# Substitutions in an antibody Fv against a clan AA aspartic protease

The target was a clan AA aspartic protease from Synechococcaceae, possibly a single domain of it.

Target sequence: MGLIHASVQLLNPSNPDVQGLDVSALADSGAVHLCIPEHVALQLQLRELERREVVLADGRRRSVPYMGPVEVRFANRRCFTGAMVLGDEVLLGAIPMEDMDLVLQPQFQKLSVNPANPNLPLSVAK

Starting Fv, with heavy chain (HC) and light chain (LC) each numbered sequentially: VH: EVQLVQSGAEVKKPGESLRISCKGSGYTFTNFFIEWVRQMPGKGLEWMGDINARNSAITYSPSFQGHVTISADKSISTAYLQWSSLKASDTAMYYCARPLGQSVYFFGYWGQGTLVTVSS VL: DIVMTQTPLSLPVTPGEPASISCKSSQSLKHKFAVDDFLTWYLQKPGQSPQLLIYWVSNRASGVPDRFSGSGSGTDFTLKISRVEAEDVGVYYCQNDLTQLYTFGQGTKLEIK

Folding the sequences together gives this model.
């Protein structure tokens, strides 16, 4: 039940002149979206796409920016997604992990490419 | 000026090994993928796979997985395509290419091609 | 795998006349975070490497004349040349760049008749 961090790269596909960021992300299948701190959003020069309401742990509602697009890269995988601007660390939620066909391996305390599909993600098929 | 310069033409016999190269210049090599494309004589383009020059992560087309090895040496801004045992059916033109930008996947820059001829 | 099917495979054209090339994908090339679909066109002139012609359906690459235009959406795409010139001869390829498995159409050879 330990925390699993993974090295990922975040990029802004709308502005290829912005240098991508190598970050440590908390892999959390309990979260839905990619979440990023404000300073990461500023460094990537992301654009606000919309605002979204989140429910905090104490039950209160909060409106946060949903920004992007963001390219997320992990190992040989990549996806395009939006990011919730919330919190003080990068949080890799279920949507980007599913899009890239990633799995948590608690026995090794790591995030990995789905071993059933090591070359290409299953999620590219329709 | 972005350039991809490939190694010269090769004439080989079946069963021999071969490594061809693609050297990138005029840009930051580790910011981009290098793509490999095969063109058999008189045929169309086939994507073979690519490598992320930053972390050396590789994706192969299923048709080429297990048949070639893609690698890179970022210290000399060079990507490689390698066969451990060539077959006559490996006779083709091989191109390397780079995406136009960091987060796009259409190939804006192409090497000049390396002709590989495998004959007994 | 997304299969890309081009028609026609051979296209003889009289100079000055229009030309049209069709590309169909086996799956939609739309992405919810993109303005256009992920369809790209290349031209390979005789004896040369391929060159980028049009990206994301309708965006001309630098230096490409405005007689070239791209259109379409979803699974059906078209490349048009309003007035064919002798320098336009070569093989035209469409490409899926939506997924990590990039696939090309078979190619359309444009020739002056």
């Amino acid at each position: 039940m330990g925390l699993i961090h993974a090295s990922v790269q975040l990029l802004n596909p709308s502005n290829p002149d912005v240098q991508g960021l190598d970050v440590s992300a908390l892999a959390d299948s309990g979260a839905v979206h990619l979440c990023i701190p404000e300073h990461v959003a500023l460094q990537l020069q992301l654009r606000e796409l919309e605002r979204r309401e989140v429910v905090l742990a104490d039950g209160r509602r909060r409106s946060v920016p949903y920004m992007g697009p963001v390219e997320v890269r992990f190992a040989n995988r990549r996806c395009f997604t939006g990011a919730m601007v919330l919190g003080d660390e990068v949080l890799l939620g279920a949507i980007p992990m599913e899009d890239m066909d990633l799995v948590l391996q608690p026995q090794f305390q790591k995030l990995s490419v789905n071993p059933a599909n090591p070359n290409l993600p299953l999620s590219v098929a329709k | 000026e972005v350039q991809l310069v490939q190694s010269g033409a090769e004439v080989k016999k079946p069963g021999e090994s071969l490594r061809i190269s693609c050297k990138g210049s005029g840009y930051t090599f580790t910011n981009f993928f290098i793509e490999w494309v095969r063109q058999m004589p008189g045929k169309g383009l086939e994507w073979m796979g690519d490598i992320n020059a930053r972390n050396s992560a590789i994706t192969y087309s299923p048709s080429f997985q297990g048949h070639v090895t893609i690698s890179a040496d970022k210290s000399i801004s060079t990507a490689y395509l390698q066969w451990s045992s060539l077959k006559a059916s490996d006779t083709a033109m091989y191109y390397c290419a780079r995406p136009l930008g960091q987060s796009v996947y259409f190939f804006g820059y192409w090497g000049q091609g390396t002709l590989v001829t495998v004959s007994s | 795998d997304i299969v890309m099917t081009q028609t026609p495979l051979s296209l003889p054209v009289t100079p000055g006349e229009p030309a049209s090339i069709s590309c169909k994908s086996s799956q939609s090339l739309k992405h919810k975070f993109a303005v256009d679909d992920f369809l790209t066109w290349y031209l390979q002139k005789p004896g040369q490497s391929p060159q980028l012609l049009i990206y994301w359906v309708s965006n001309r690459a630098s230096g490409v004349p405005d007689r070239f235009s791209g259109s379409g959406s979803g699974t059906d795409f078209t490349l048009k040349i309003s007035r064919v010139e002798a320098e336009d001869v070569g093989v035209y390829y469409c490409q899926n760049d939506l997924t990590q498995l990039y696939t090309f159409g078979q190619g359309t050879k444009l020739e002056i008749k």

Every structure described here, and every gain, loss or lack of change, was estimated by computation rather than measured.

## Step 1: HC S103->A and HC Y105->N

With HC S103->A and HC Y105->N, predicted affinity decreased sharply. In the parent sequence, both CDR-H3 residues hydrogen-bonded to target E71. HC S103 also lay against target P13, while HC Y105 bonded to target R73 and R78 and packed against E71, R78 and F80.

The variant could not be placed reliably on the target. Alanine has no hydroxyl and asparagine lacks tyrosine's ring and reach, so either change could have undermined this polar network. The pair was discarded.

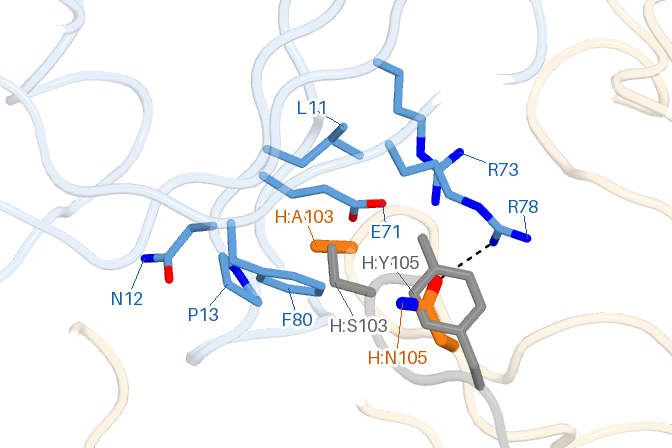
HC S103->A and HC Y105->N near target P13, E71, R73, R78 and F80, with old side chains gray, new ones orange and target residues blue. Only one of the repeated predictions is pictured each time, with dashes for its possible hydrogen bonds; the text counts only contacts that most of the models share.

## Step 2: HC R54->S and LC Q100->T

The combination of HC R54->S and LC Q100->T was predicted to bind far worse. HC R54, in CDR-H2, had formed a salt bridge with target D22. LC Q100, in CDR-L3, had hydrogen-bonded to the backbone of target N76 and R78 and rested on R77 and R78.

No dependable binding geometry emerged. Both replacements were shorter and serine carried no charge, which probably weakened separate anchors at once. The parent sequence was retained.

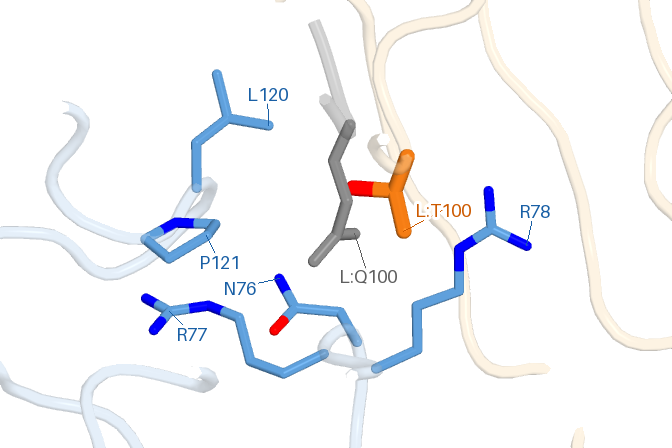
LC Q100->T beside target N76, R77, R78, L120 and P121.

## Step 3: HC R54->Q

On its own, HC R54->Q had a strongly negative predicted effect and was dropped. The salt bridge gave way to glancing contact with target Q9 and D22. HC N55 lost its bond to the backbone of target A75, and HC S103 left target P13, although the LC L98 backbone gained a bond to target R78.

Glutamine is fairly long and polar, but neutral. Together with step 2, this suggested that target D22 called for a positively charged partner.

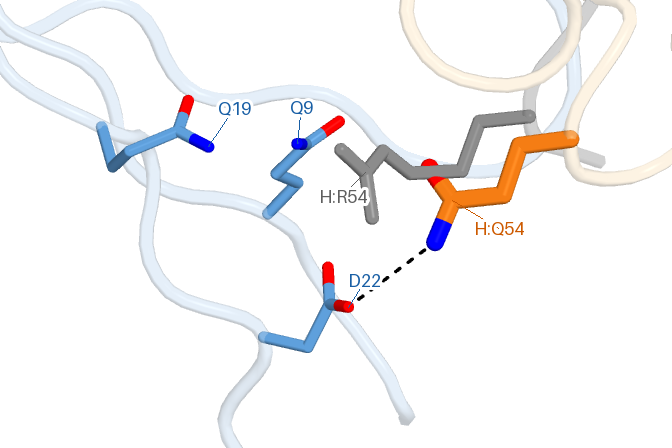
HC R54->Q with target Q9, Q19 and D22.

## Step 4: HC Q102->N

After HC Q102->N in CDR-H3, the modelled interface deteriorated. Glutamine had hydrogen-bonded to the backbone of target P16 and, through its own backbone, to target R73. Asparagine kept a bond to P16 and packed on target L11 and P16, but the R73 bond disappeared. So did the contact of LC F38 with target F80 and the bond from LC Y102 to target R78.

An amide one carbon shorter may have reached P16 only by pulling the loop out of position. Glutamine stayed.

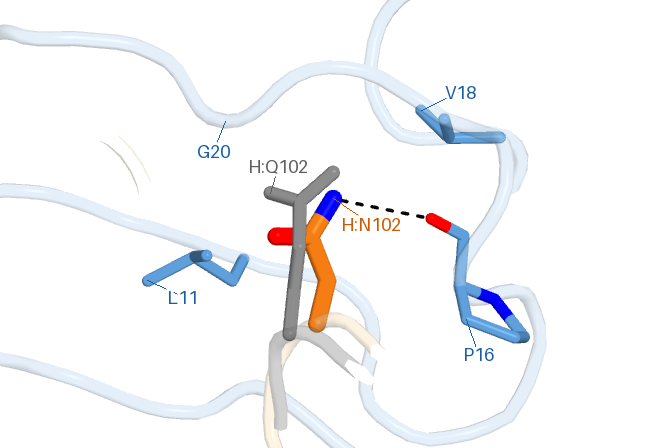
HC Q102->N among target L11, P16, V18 and G20.

## Step 5: HC Y105->S and LC F33->N

The variant carrying HC Y105->S and LC F33->N came out far behind in the prediction. Besides the HC Y105 network around target E71, R73, R78 and F80, it gave up a CDR-L1 ring that had packed on target T81 and G82.

Its position on the target was too uncertain to assign new contacts. Small polar residues probably could not cover the surface that the aromatic rings had covered, though their separate contributions were unknown. Neither substitution was kept.

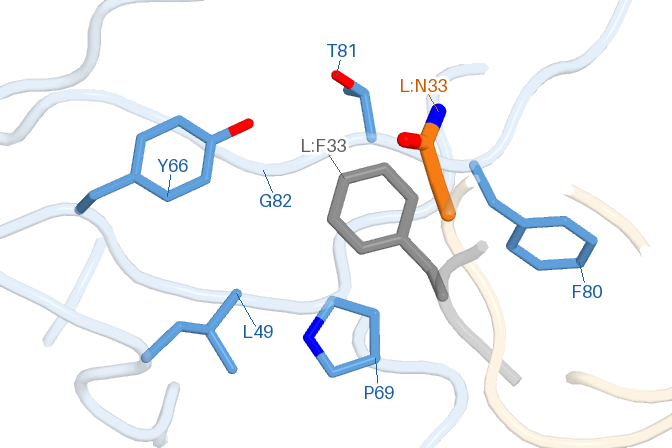
LC F33->N, with the variant laid onto the earlier design's pose, near target L49, Y66, F80, T81 and G82.

## Step 6: HC F33->V and HC V104->S

Predicted affinity increased with HC F33->V and HC V104->S. In CDR-H1, HC F33 had packed on target R73, whereas valine made no lasting target contact. Neither did HC position 104, in CDR-H3, before or after.

The gains lay elsewhere: HC Q102 packed on target L11 and bonded to the backbone of target G20, and the LC D97 backbone bonded to target R78. The loops may have settled differently, but the contacts did not reveal which substitution was responsible. This variant became the parent sequence.

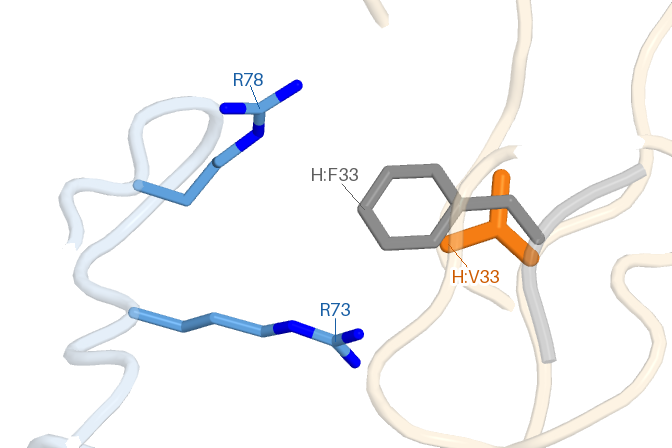
HC F33->V with target R73 and R78.

## Step 7: HC A57->G and LC N59->D

Pairing HC A57->G with LC N59->D left predicted affinity about the same. Without its methyl group, HC position 57 in CDR-H2 only grazed target A75 and N76, where it had previously packed. LC position 59, in CDR-L2, had no steady contact in either form.

HC N55 now packed on target A75, and HC Q65 and Q102 bonded to target N119 and Q19, respectively. These gains may have offset the loss of HC Q102 packing on target L11 and of the LC D97 bond to target R78. The parent sequence was unchanged.

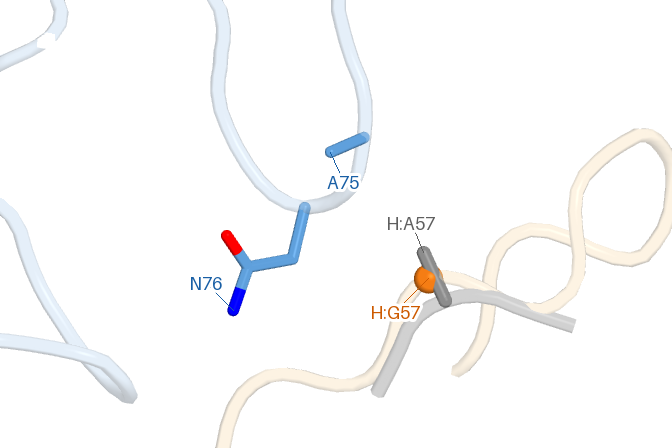
HC A57->G next to target A75 and N76.

## Step 8: LC F38->L and LC Q100->W

The predicted effect of LC F38->L with LC Q100->W was negative. In CDR-L1, leucine failed to maintain phenylalanine's contact with target F80. Tryptophan spread over target E71, R78, C79, F80 and K126 and made a backbone bond with target V124, but glutamine's bonds to the N76 and R78 backbone were gone.

HC D50 gained a salt bridge to target R78, while HC Y105, LC D97 and LC L98 lost contacts with it. The added bulk apparently did not compensate for the lost interactions, and the pair was set aside.

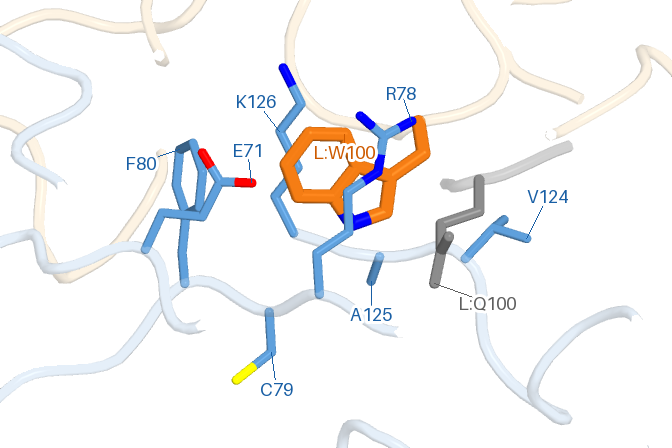
LC Q100->W near target E71, R78, C79, F80, V124 and K126.

## Step 9: HC G101->P

Introducing HC G101->P in CDR-H3 caused a large decrease in predicted affinity. Both residues only brushed target P16, but with proline, HC S103 and Y105 lost their bonds to target E71, and HC N55 lost its bond to the target A75 backbone.

Glycine permits backbone angles that proline forbids. It probably let the loop present its hydroxyl groups to E71, and it was retained.

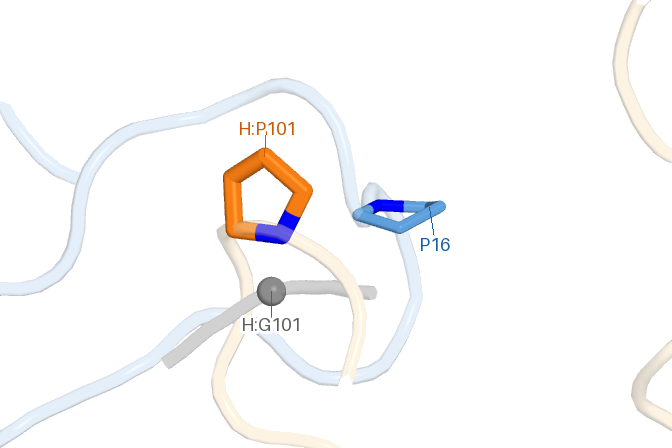
HC G101->P beside target P16, with the old binder laid onto the new pose.

## Step 10: HC N55->L and HC I58->H

With HC N55->L and HC I58->H, both in CDR-H2, the prediction was essentially level. Leucine gave up asparagine's bond to the target A75 backbone and made only slight contact with R73 and A75. Histidine preserved the bond to target N76, as suited an interaction made by the binder's backbone.

As in step 7, HC Q102 left target L11 and bonded to Q19, and LC D97 lost its bond to target R78. The pair seemed tolerated but was not adopted.

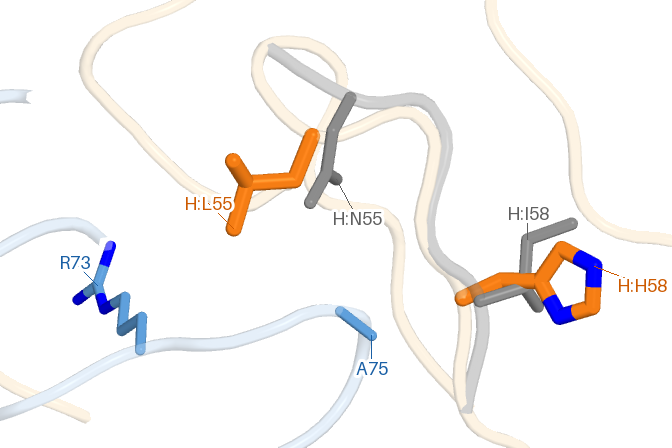
HC N55->L and HC I58->H with target R73 and A75.

## Step 11: HC V33->Y and HC A57->G

The modelled interface improved with HC V33->Y and HC A57->G. Tyrosine restored packing on target R73, and glycine again had little contact with target A75 and N76. HC R54 added packing on target D22, HC N55 packed on A75, and HC Q102 traded target L11 for a bond to Q19. LC D97 and L98 lost their backbone bonds to target R78.

Aromatic rings pack well against arginine, and glycine had been part of a neutral pair in step 7, so tyrosine was a plausible contributor. It was never tested alone, however. Both substitutions entered the parent sequence.

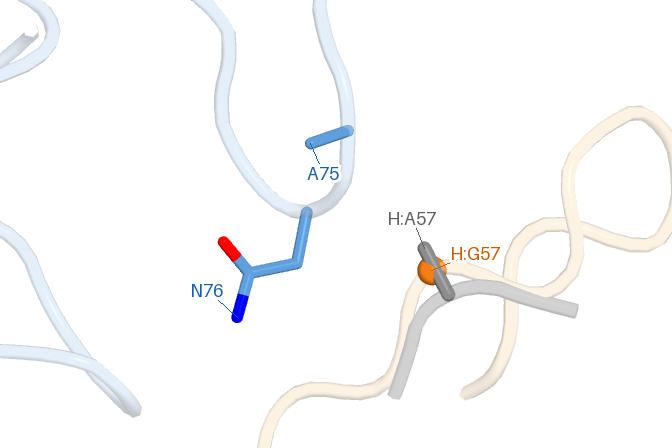
HC A57->G alongside target A75 and N76.

## Step 12: HC S103->T

The HC S103->T variant was predicted to bind worse. Like serine, threonine packed on target L11 and P13, but it made no hydrogen bond to target E71. Its extra methyl group may have kept the hydroxyl from pointing toward the carboxylate. Serine remained in place.

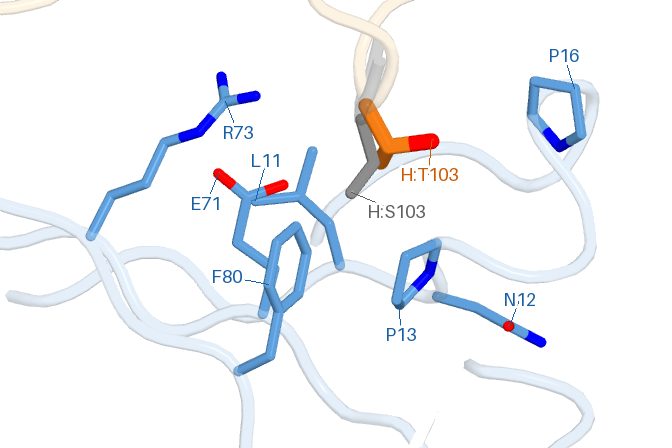
HC S103->T near target L11, P13, E71, R73 and F80.

## Step 13: HC Y105->G and LC F33->N

Predicted affinity fell steeply with HC Y105->G and LC F33->N. Glycine lost tyrosine's bonds to target E71 and R73 and nearly all its packing, keeping a faint contact with R78. LC F33, which by now covered target L49, Y66, T81 and G82, became an asparagine that packed on F80 and bonded to its backbone.

The Fv shifted on the target, and contacts with target Q19 and V124 were lost. As in step 5, removing both rings appeared to cost more than small residues could supply. The parent sequence stood.

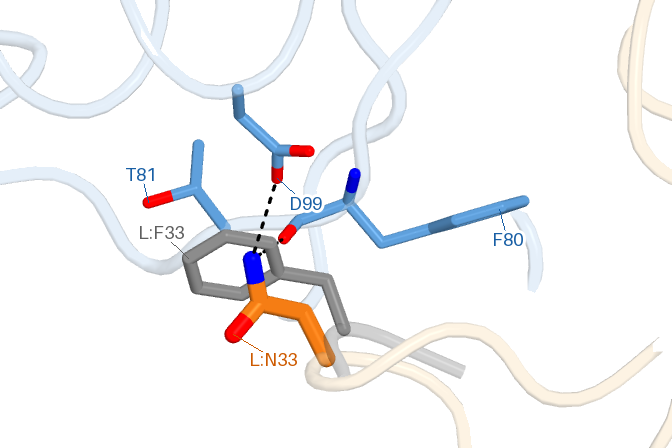
LC F33->N with target F80, T81 and D99, the old binder laid onto the new pose.

## Step 14: HC Q102->H and LC H31->I

Together, HC Q102->H and LC H31->I came out behind in the prediction. Histidine kept the backbone bond to target R73, added one to P16 and packed along D17, V18 and Q19. It lacked glutamine's bonds to target Q19 and the G20 backbone. In CDR-L1, isoleucine packed on target F80 just as histidine had.

HC N31 also lost its bond to target Q19, and LC T99 and L101 left target V124, despite new LC packing on target P16 and P69. The result was consistent with a preference for glutamine at HC position 102, though the LC change could have contributed. Neither was carried forward.

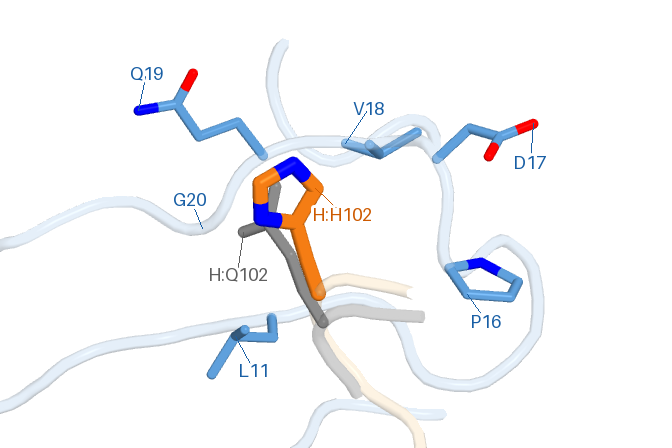
HC Q102->H beside target P16, D17, V18, Q19 and G20.

## Step 15: LC D97->T

For LC D97->T in CDR-L3, the predicted effect was positive. Aspartate had been in only marginal contact with target R78. With threonine, the backbones of LC positions 97 and 98 both bonded to R78, LC F33 extended onto target F80, and LC V35 packed on target S14.

Because the new bonds came from the backbone, threonine probably acted indirectly, through the shape of the loop. The substitution was kept.

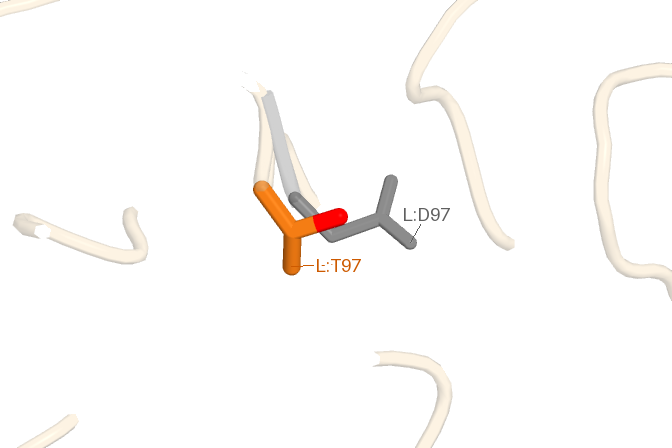
Close-up of LC D97->T, with no target residue near enough to be drawn.

## The resulting design

The best design overall was the one from step 15. Relative to the start, it carried HC F33->Y, HC A57->G, HC V104->S and LC D97->T. It was predicted to bind far better, with a confidently modelled interface.

Its sequences: VH: EVQLVQSGAEVKKPGESLRISCKGSGYTFTNFYIEWVRQMPGKGLEWMGDINARNSGITYSPSFQGHVTISADKSISTAYLQWSSLKASDTAMYYCARPLGQSSYFFGYWGQGTLVTVSS VL: DIVMTQTPLSLPVTPGEPASISCKSSQSLKHKFAVDDFLTWYLQKPGQSPQLLIYWVSNRASGVPDRFSGSGSGTDFTLKISRVEAEDVGVYYCQNTLTQLYTFGQGTKLEIK

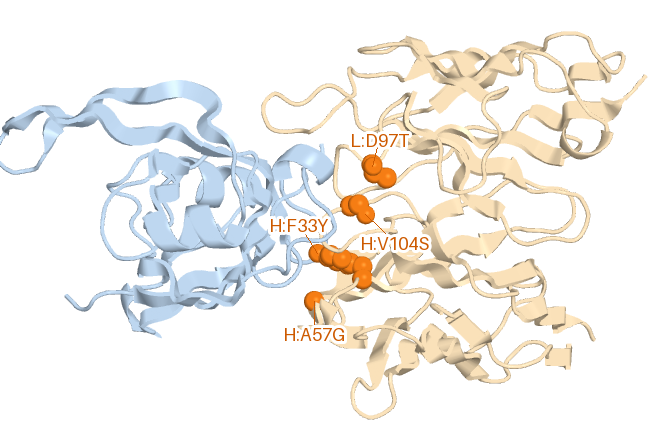
The whole final complex, with the target pale blue, the binder pale orange and side chains that differ from the start as orange spheres.

## What the predictions favored for this target

The modelled interface centered on target E71, R73, R78 and F80. The predictions favored a small hydroxyl at HC S103 and an aromatic hydroxyl at HC Y105 to engage E71, with flexible HC G101 nearby. Target R78 took backbone bonds from LC T97 and L98, as well as bonds from LC Q100 and Y102. The best design also placed rings at HC Y33, against target R73, and at LC F33 and F38, around target F80, although the evidence for these rings came from paired substitutions.

Around this core, the predictions favored a positive charge at HC R54 for target D22 and a long amide at HC Q102 for the target loop from P16 to G20. HC positions 55, 57 and 58 appeared more tolerant.

The changes to avoid, according to the predictions, were neutralizing HC R54, placing proline at HC 101, shortening HC Q102, branching HC S103, and stripping the rings from HC Y105 and LC F33 together. Variants that added packing while giving up existing hydrogen bonds, as in steps 8 and 14, were also predicted to bind worse.